A tryptophan stood out in the binding site of the hydrogenase assembly chaperone HypC/HupF from Bacillota, its broad ring set on a helix that also presented nonpolar side chains and glutamates. The structures and binding outcomes described here were all predicted by computation, and none was measured in an assay.

The target sequence was: MCVAYPGRVVSIIGTHGMVDFSGTEVPVNLSMVPAKIGDYVLVHAGMAIQIVEKKEAHDWIDLFKEIEELEKE

The starting minibinder was: SPRLLRVVNKMIRSIKRLIKELKKYGEPEADSYQKIVDRLEDAVNSGKAEEAFDELKSLLIKTLIAYYKEKAQ

Structure prediction before any mutation:
């Protein structure tokens, strides 16, 4: 699943971690950013490319939820 | 649909904000993204929001990824 909005880091093992995207956890390479559990990260091509500030992350998550709701209509 | 119009207008505003940031970073595709969003905004204003929706989602995703790649430096 290619997601375009931030996910929340829920666990870290070595260079990788599990990132939660609205209830779906995806393994992500975290080696390029200093992410910690609880951070929001934008993921592209299996890799976290940026840590996203919490409020900014929630704004993106909310917008994409609205988009997804329209797609189900 | 009032909900469709509300969401596509939110998408357009977000895309324009992201493009403005991309221009500050010197992203070479920023002018191309601007032409596309302006065309899609015209379509929405002409009552063709439903036709523009998928392309707006694609452009939003492209500009979002580009922005956070530039921010990651």
């Amino acid at each position: 699943m290619c997601v375009a909005y931030p996910g929340r880091v829920v666990s870290i093992i070595g260079t990788h971690g599990m990132v939660d995207f609205s209830g779906t956890e995806v393994p992500v390479n975290l080696s390029m950013v200093p992410a910690k559990i609880g951070d929001y990260v934008l993921v592209h091509a299996g890799m976290a490319i940026q840590i996203v500030e919490k409020k900014e992350a929630h704004d993106w998550i909310d917008l994409f939820k609205e988009i997804e709701e329209l797609e189900k209509e | 649909s009032p909900r469709l119009l509300r969401v596509v207008n939110k998408m357009i505003r977000s895309i324009k904000r992201l493009i403005k940031e991309l221009k500050k970073y010197g992203e070479p595709e920023a002018d191309s993204y601007q032409k596309i969003v302006d065309r899609l905004e015209d379509a929405v204003n002409s009552g063709k929001a439903e036709e523009a929706f998928d392309e707006l989602k694609s452009l939003l995703i492209k500009t979002l990824i580009a922005y956070y790649k530039e921010k990651a430096q």

The binder's first and third helices met the target's helix along W60, L63, F64, I67 and L70, with binder R3, R6, K10 and K57 forming salt bridges to its glutamates. The end of the third helix reached the target's strands, where binder Y68 lay against L42 and Q50 while hydrogen-bonding to helical E56 and W60. All changes were made in the binder.

In the first trial, R6K/S14W seemed, by prediction, to hurt binding. Binder R6 had formed a salt bridge with target E66, which the shorter lysine hardly reached. The tryptophan at position 14 spread beyond the serine's contact with target W60 to D59 and L63. That added surface may not have repaid the lost charge pair, or the ring may itself have fitted poorly. The starting design was kept.

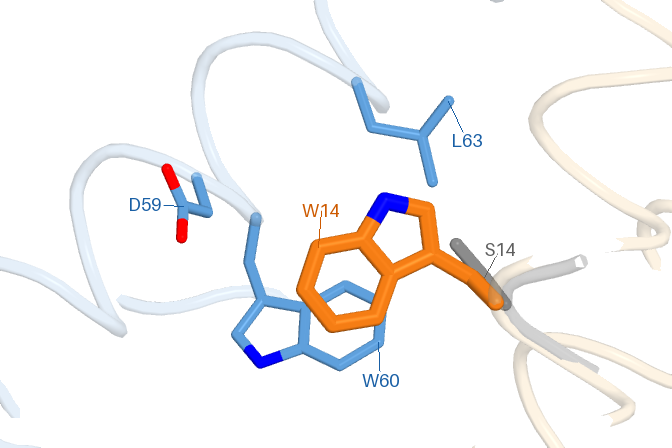
S14W is shown beside target D59, W60 and L63, with the old side chain gray, the new one orange and target residues blue. In every panel, a dashed line is a polar contact in that particular model; the text follows the consensus of the predictions, so the two can differ.

Under L64I/K71L, the modelled interface became stronger. Binder I64 kept the leucine's contacts with target W60 and F64 and also reached L42, suggesting that its branching suited this nonpolar junction of helix and strand. Binder L71 gave up the lysine's salt bridge to target E56 but retained the backbone hydrogen bond to Q50. Neither change could be credited alone, and both were carried forward.

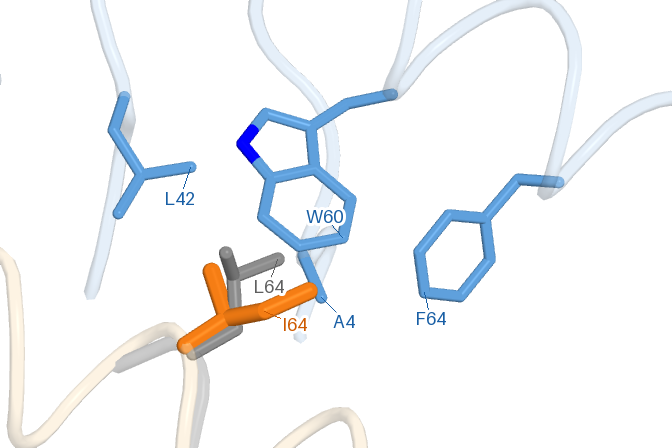
L64I is shown with target A4, L42, W60 and F64.

The E50K/I61S variant of that design gained predicted affinity. Binder position 50 made no lasting target contact with either side chain, though a lysine might have suited the acidic target at long range. Binder S61 only grazed target A4 and F64, where isoleucine had packed, while binder I65 gained contact with target L42. The smaller residue may have let the helix settle against the strand. This became the best design so far, with both changes retained.

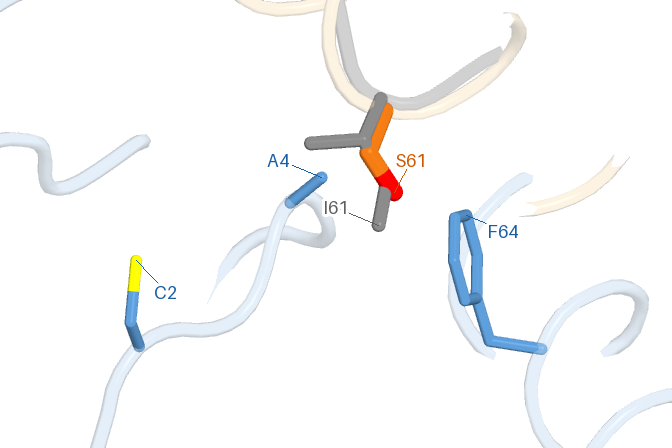
I61S is shown with target C2, A4 and F64.

In the L18F/L60A variant, the predicted interaction was greatly weakened, and no reliable binding arrangement emerged. Both binder leucines had rested on target W60, and L60 also on F64. Enlarging one and truncating the other plausibly spoiled the fit around the tryptophan, but no contacts were available to confirm this.

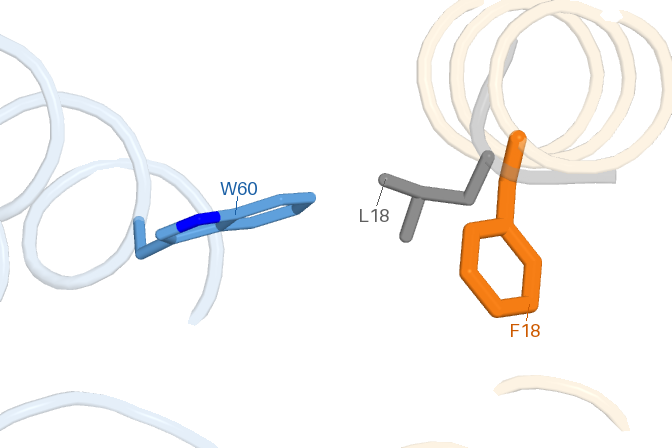
L18F is shown near target W60, with the variant laid onto the earlier design's pose.

K57H/K69M appeared to have little effect on computed binding. Binder H57 replaced the lysine's salt bridge to target E71 with a hydrogen bond, kept contact with I67 and added F64. At position 69, methionine lay against target I49, whereas lysine had lain against H44. These exchanges may have roughly balanced, and the pair was not adopted.

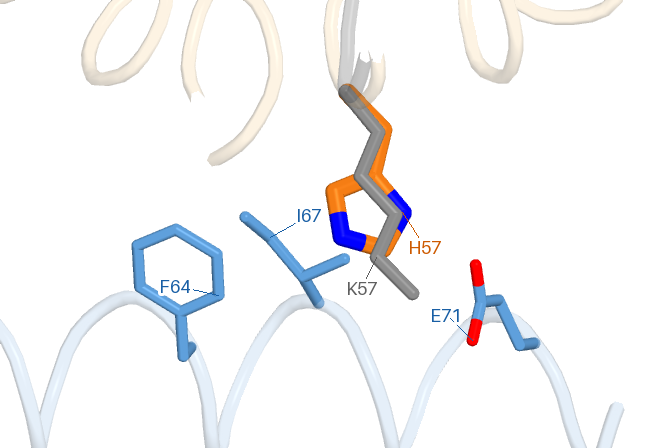
K57H is shown with target F64, I67 and E71.

The prediction for L60W/S61D was that it hurt binding severely. The binder's new tryptophan added target L63 and I67 to the leucine's partners, but binder V7 lost target I67 and binder I64 lost target F64. The large ring may have propped the helices apart. Binder D61 only brushed target C2 and placed a charge near a largely nonpolar patch.

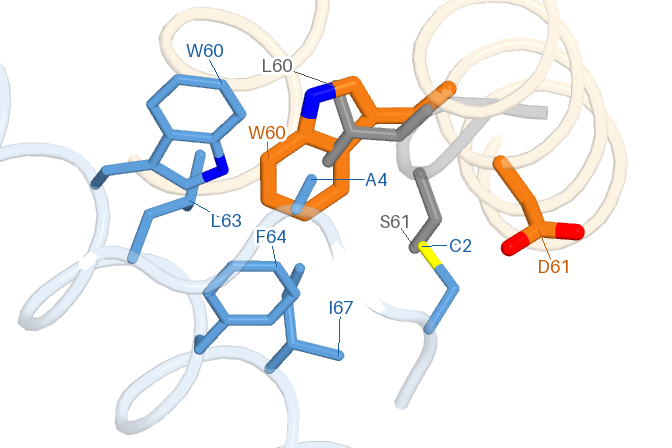
L60W/S61D is shown with target C2, A4, W60, L63, F64 and I67.

Under K57L/L60I, the interface was expected to become far weaker, and it could not be modelled with confidence. Leucine at binder position 57 could offer target E71 neither a charge nor a hydrogen bond. Isoleucine at 60 preserved the leucine's size but branched closer to the backbone, possibly fitting less well against target W60 and F64.

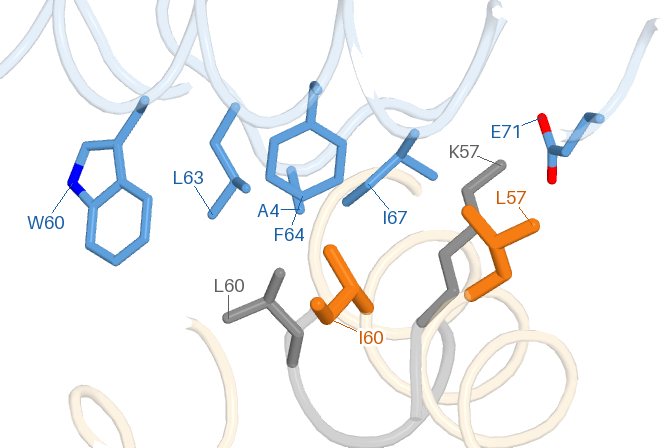
K57L/L60I is shown near target W60, F64, I67 and E71, with the variant laid onto the earlier design's pose.

The L18V/L60F variant lost much of its predicted affinity and had no dependable pose. Here the two binder leucines against target W60 were resized in the opposite directions from L18F/L60A. Together, the two results suggested that trading volume between these positions could not reproduce the leucines' shape.

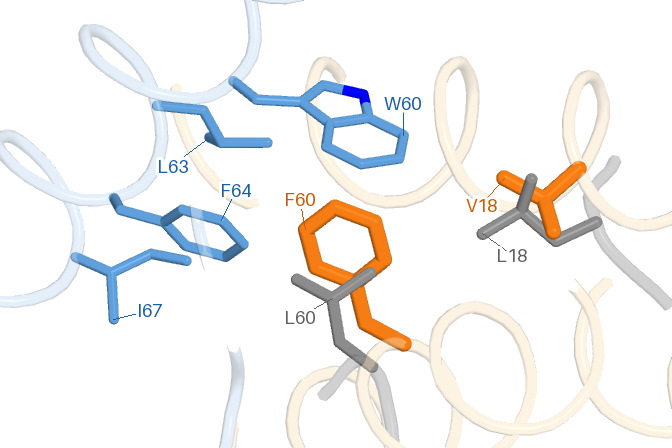
L18V/L60F is shown with target W60, L63, F64 and I67.

In the K10F/S61W variant, the computed interaction was sharply weakened. Binder F10 still lay on target L63 but lost the lysine's salt bridge to E66, which paired with binder R3 instead. Binder W61 pressed against target V3, A4, Y5 and F64, while binder I64 lost target L42 and binder V7 lost target I67. Bulk at position 61 may have displaced the surrounding packing.

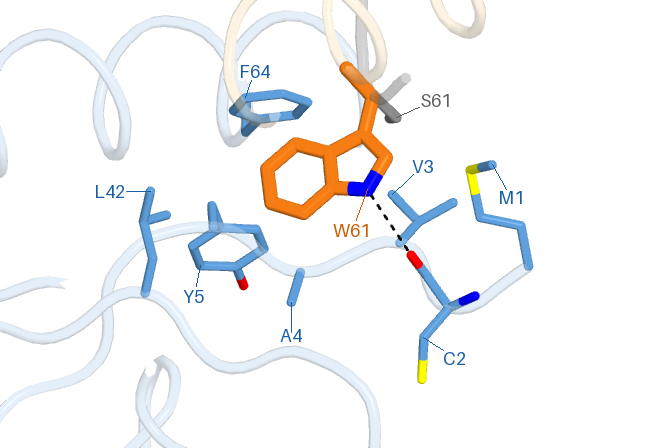
S61W is shown with target V3, A4, Y5, L42 and F64.

R3F/F53Y appeared to impair predicted binding. Binder F3 lay along target E69, L70 and E73 but could not reproduce the arginine's salt bridges to the two glutamates. Binder Y53 gained a hydrogen bond to target E71 and lost the phenylalanine's contact with I67. Either exchange could have been costly.

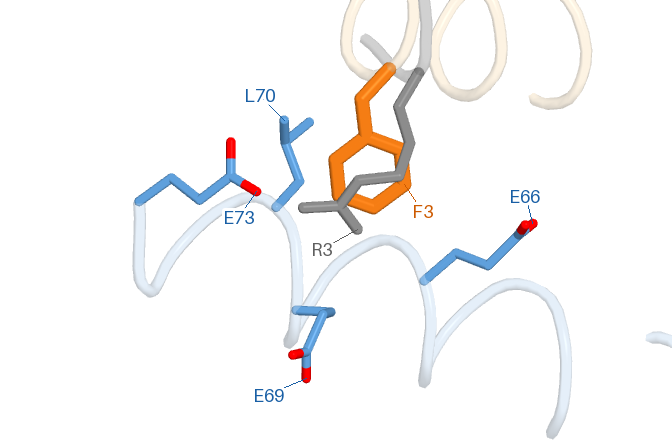
R3F is shown with target E66, E69, L70 and E73.

R3A/L60Y seemed to hurt binding badly in the model. Binder A3 lost the salt bridges to target E69 and E73 and scarcely met L70. Binder Y60 lay against target L63, F64 and I67 but left W60, as did binder S14 and L18. The loss of packing around the target's tryptophan probably compounded the loss of charge pairing.

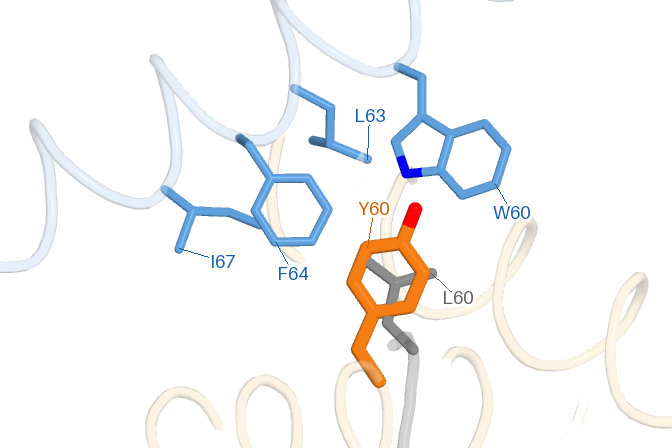
L60Y is shown with target W60, L63, F64 and I67.

Under F53Y/L71I, the predicted interface became weaker. Binder I71 packed against target Q50, which the leucine had only skimmed. Binder Y53 again exchanged contact with target I67 for a hydrogen bond to E71. With both tyrosine variants faring worse, the hydroxyl may have drawn the ring away from a more useful nonpolar contact, although it was never tested alone.

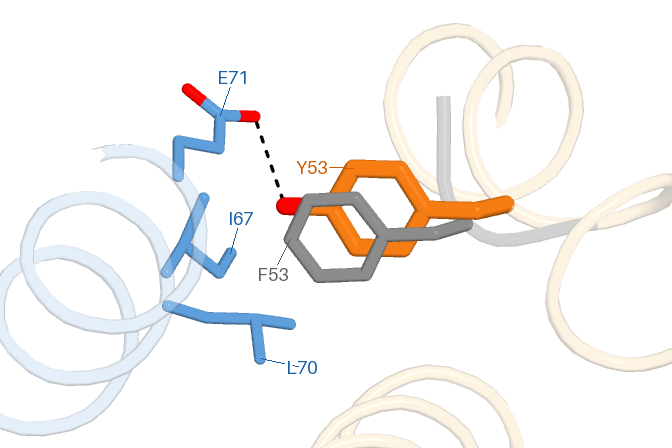
F53Y is shown with target I67, L70 and E71.

The L60M/A72Y variant suffered a large loss of computed affinity. Binder M60 kept target F64 and reached L63 but lost W60, from which binder Y68 also lost its packing. Binder Y72 extended far beyond the alanine, meeting target M32, V33 and I49 and hydrogen-bonding to the M32 backbone. These peripheral gains apparently did not make up for the disturbed center.

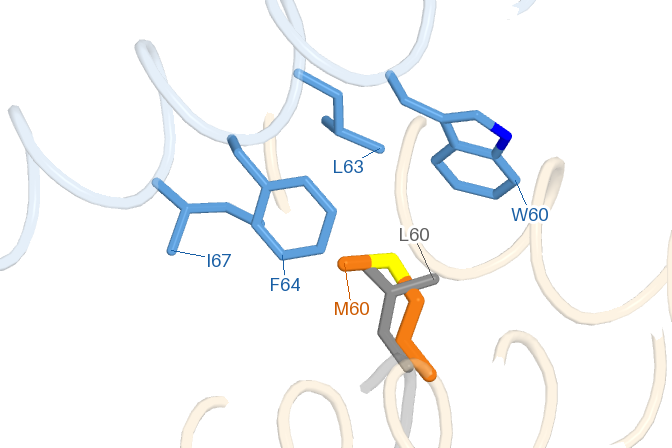
L60M is shown with target W60, L63, F64 and I67.

In the K57I/I64V variant, the predicted interaction was much weakened, leaving no trustworthy pose. Binder I57 had no polar group for target E71, and valine at 64 offered less surface to target L42, W60 and F64. Results with histidine, leucine and isoleucine at position 57 were thus consistent with E71 needing a polar partner, though accompanying changes left this uncertain.

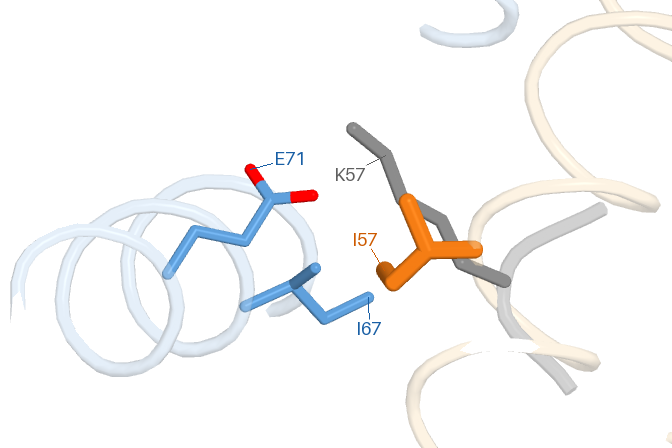
K57I is shown near target I67 and E71, with the variant laid onto the earlier design's pose.

R3Y/Y68E appeared to impair modelled binding greatly. Binder Y3 made a hydrogen bond to target E69 in place of the arginine's salt bridges. Binder E68 lost the tyrosine's packing across target L42, Q50, V52, E56 and W60, along with its hydrogen bonds, and only grazed A4, H44 and I49. A carboxylate was probably ill suited to a partly nonpolar site that already held target E56.

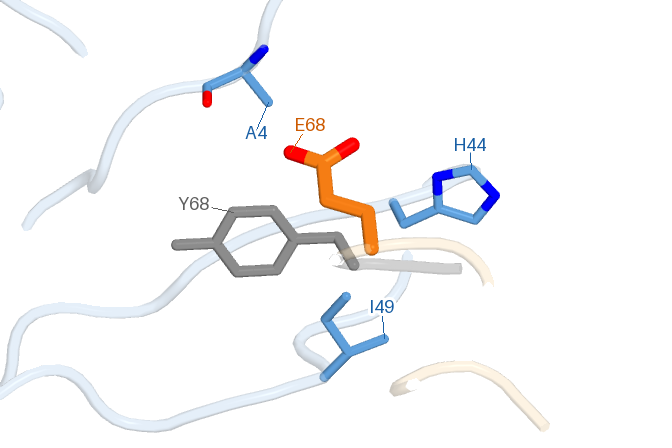
Y68E is shown with target A4, H44 and I49, with the old binder laid onto the new pose.

K10Y/R17F was predicted to hurt binding markedly. Like phenylalanine before it, binder Y10 kept target L63 but lost the salt bridge to E66, and binder V7 again lost target I67. Binder F17 found no steady partner, whereas the arginine had lightly touched target W60. The repeated pattern suggested that lysine's nonpolar stem and charged tip suited position 10 better than a ring.

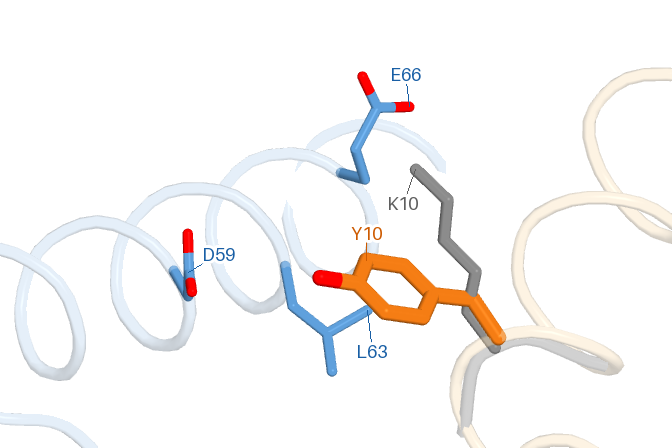
K10Y is shown with target D59, L63 and E66.

The best design overall carried E50K/I61S/L64I/K71L. It was predicted to bind far better than the starting design, with a confidently modelled interface.

Its sequence was: SPRLLRVVNKMIRSIKRLIKELKKYGEPEADSYQKIVDRLEDAVNSGKAKEAFDELKSLLSKTIIAYYKELAQ

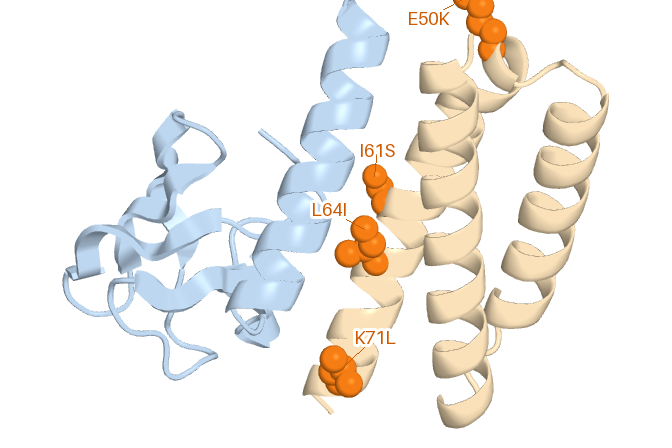
The final complex is shown with the target pale blue, the binder pale orange and side chains that differ from the start as orange spheres.

The predictions favored closely fitted aliphatic side chains around target W60 and F64: leucines at binder positions 18 and 60, and isoleucine at 64, which joined binder I65 on target L42. They also favored a small, neutral residue at 61 and a tyrosine at 68 to span the target's strands and helix. Along target I67 and L70, the preferred design used binder V7, M11 and F53, while the target's glutamates were met by binder R3, K10 and a lysine or histidine at 57.

Because changes came in pairs, these preferences remained inferences. The predictions argued most consistently against replacing binder L60, since every variant that did so fared far worse. They also disfavored bulk or negative charge at 61, a tyrosine at 53, a glutamate at 68, and giving up salt bridges along the target's acidic helix for aromatic or purely nonpolar contact.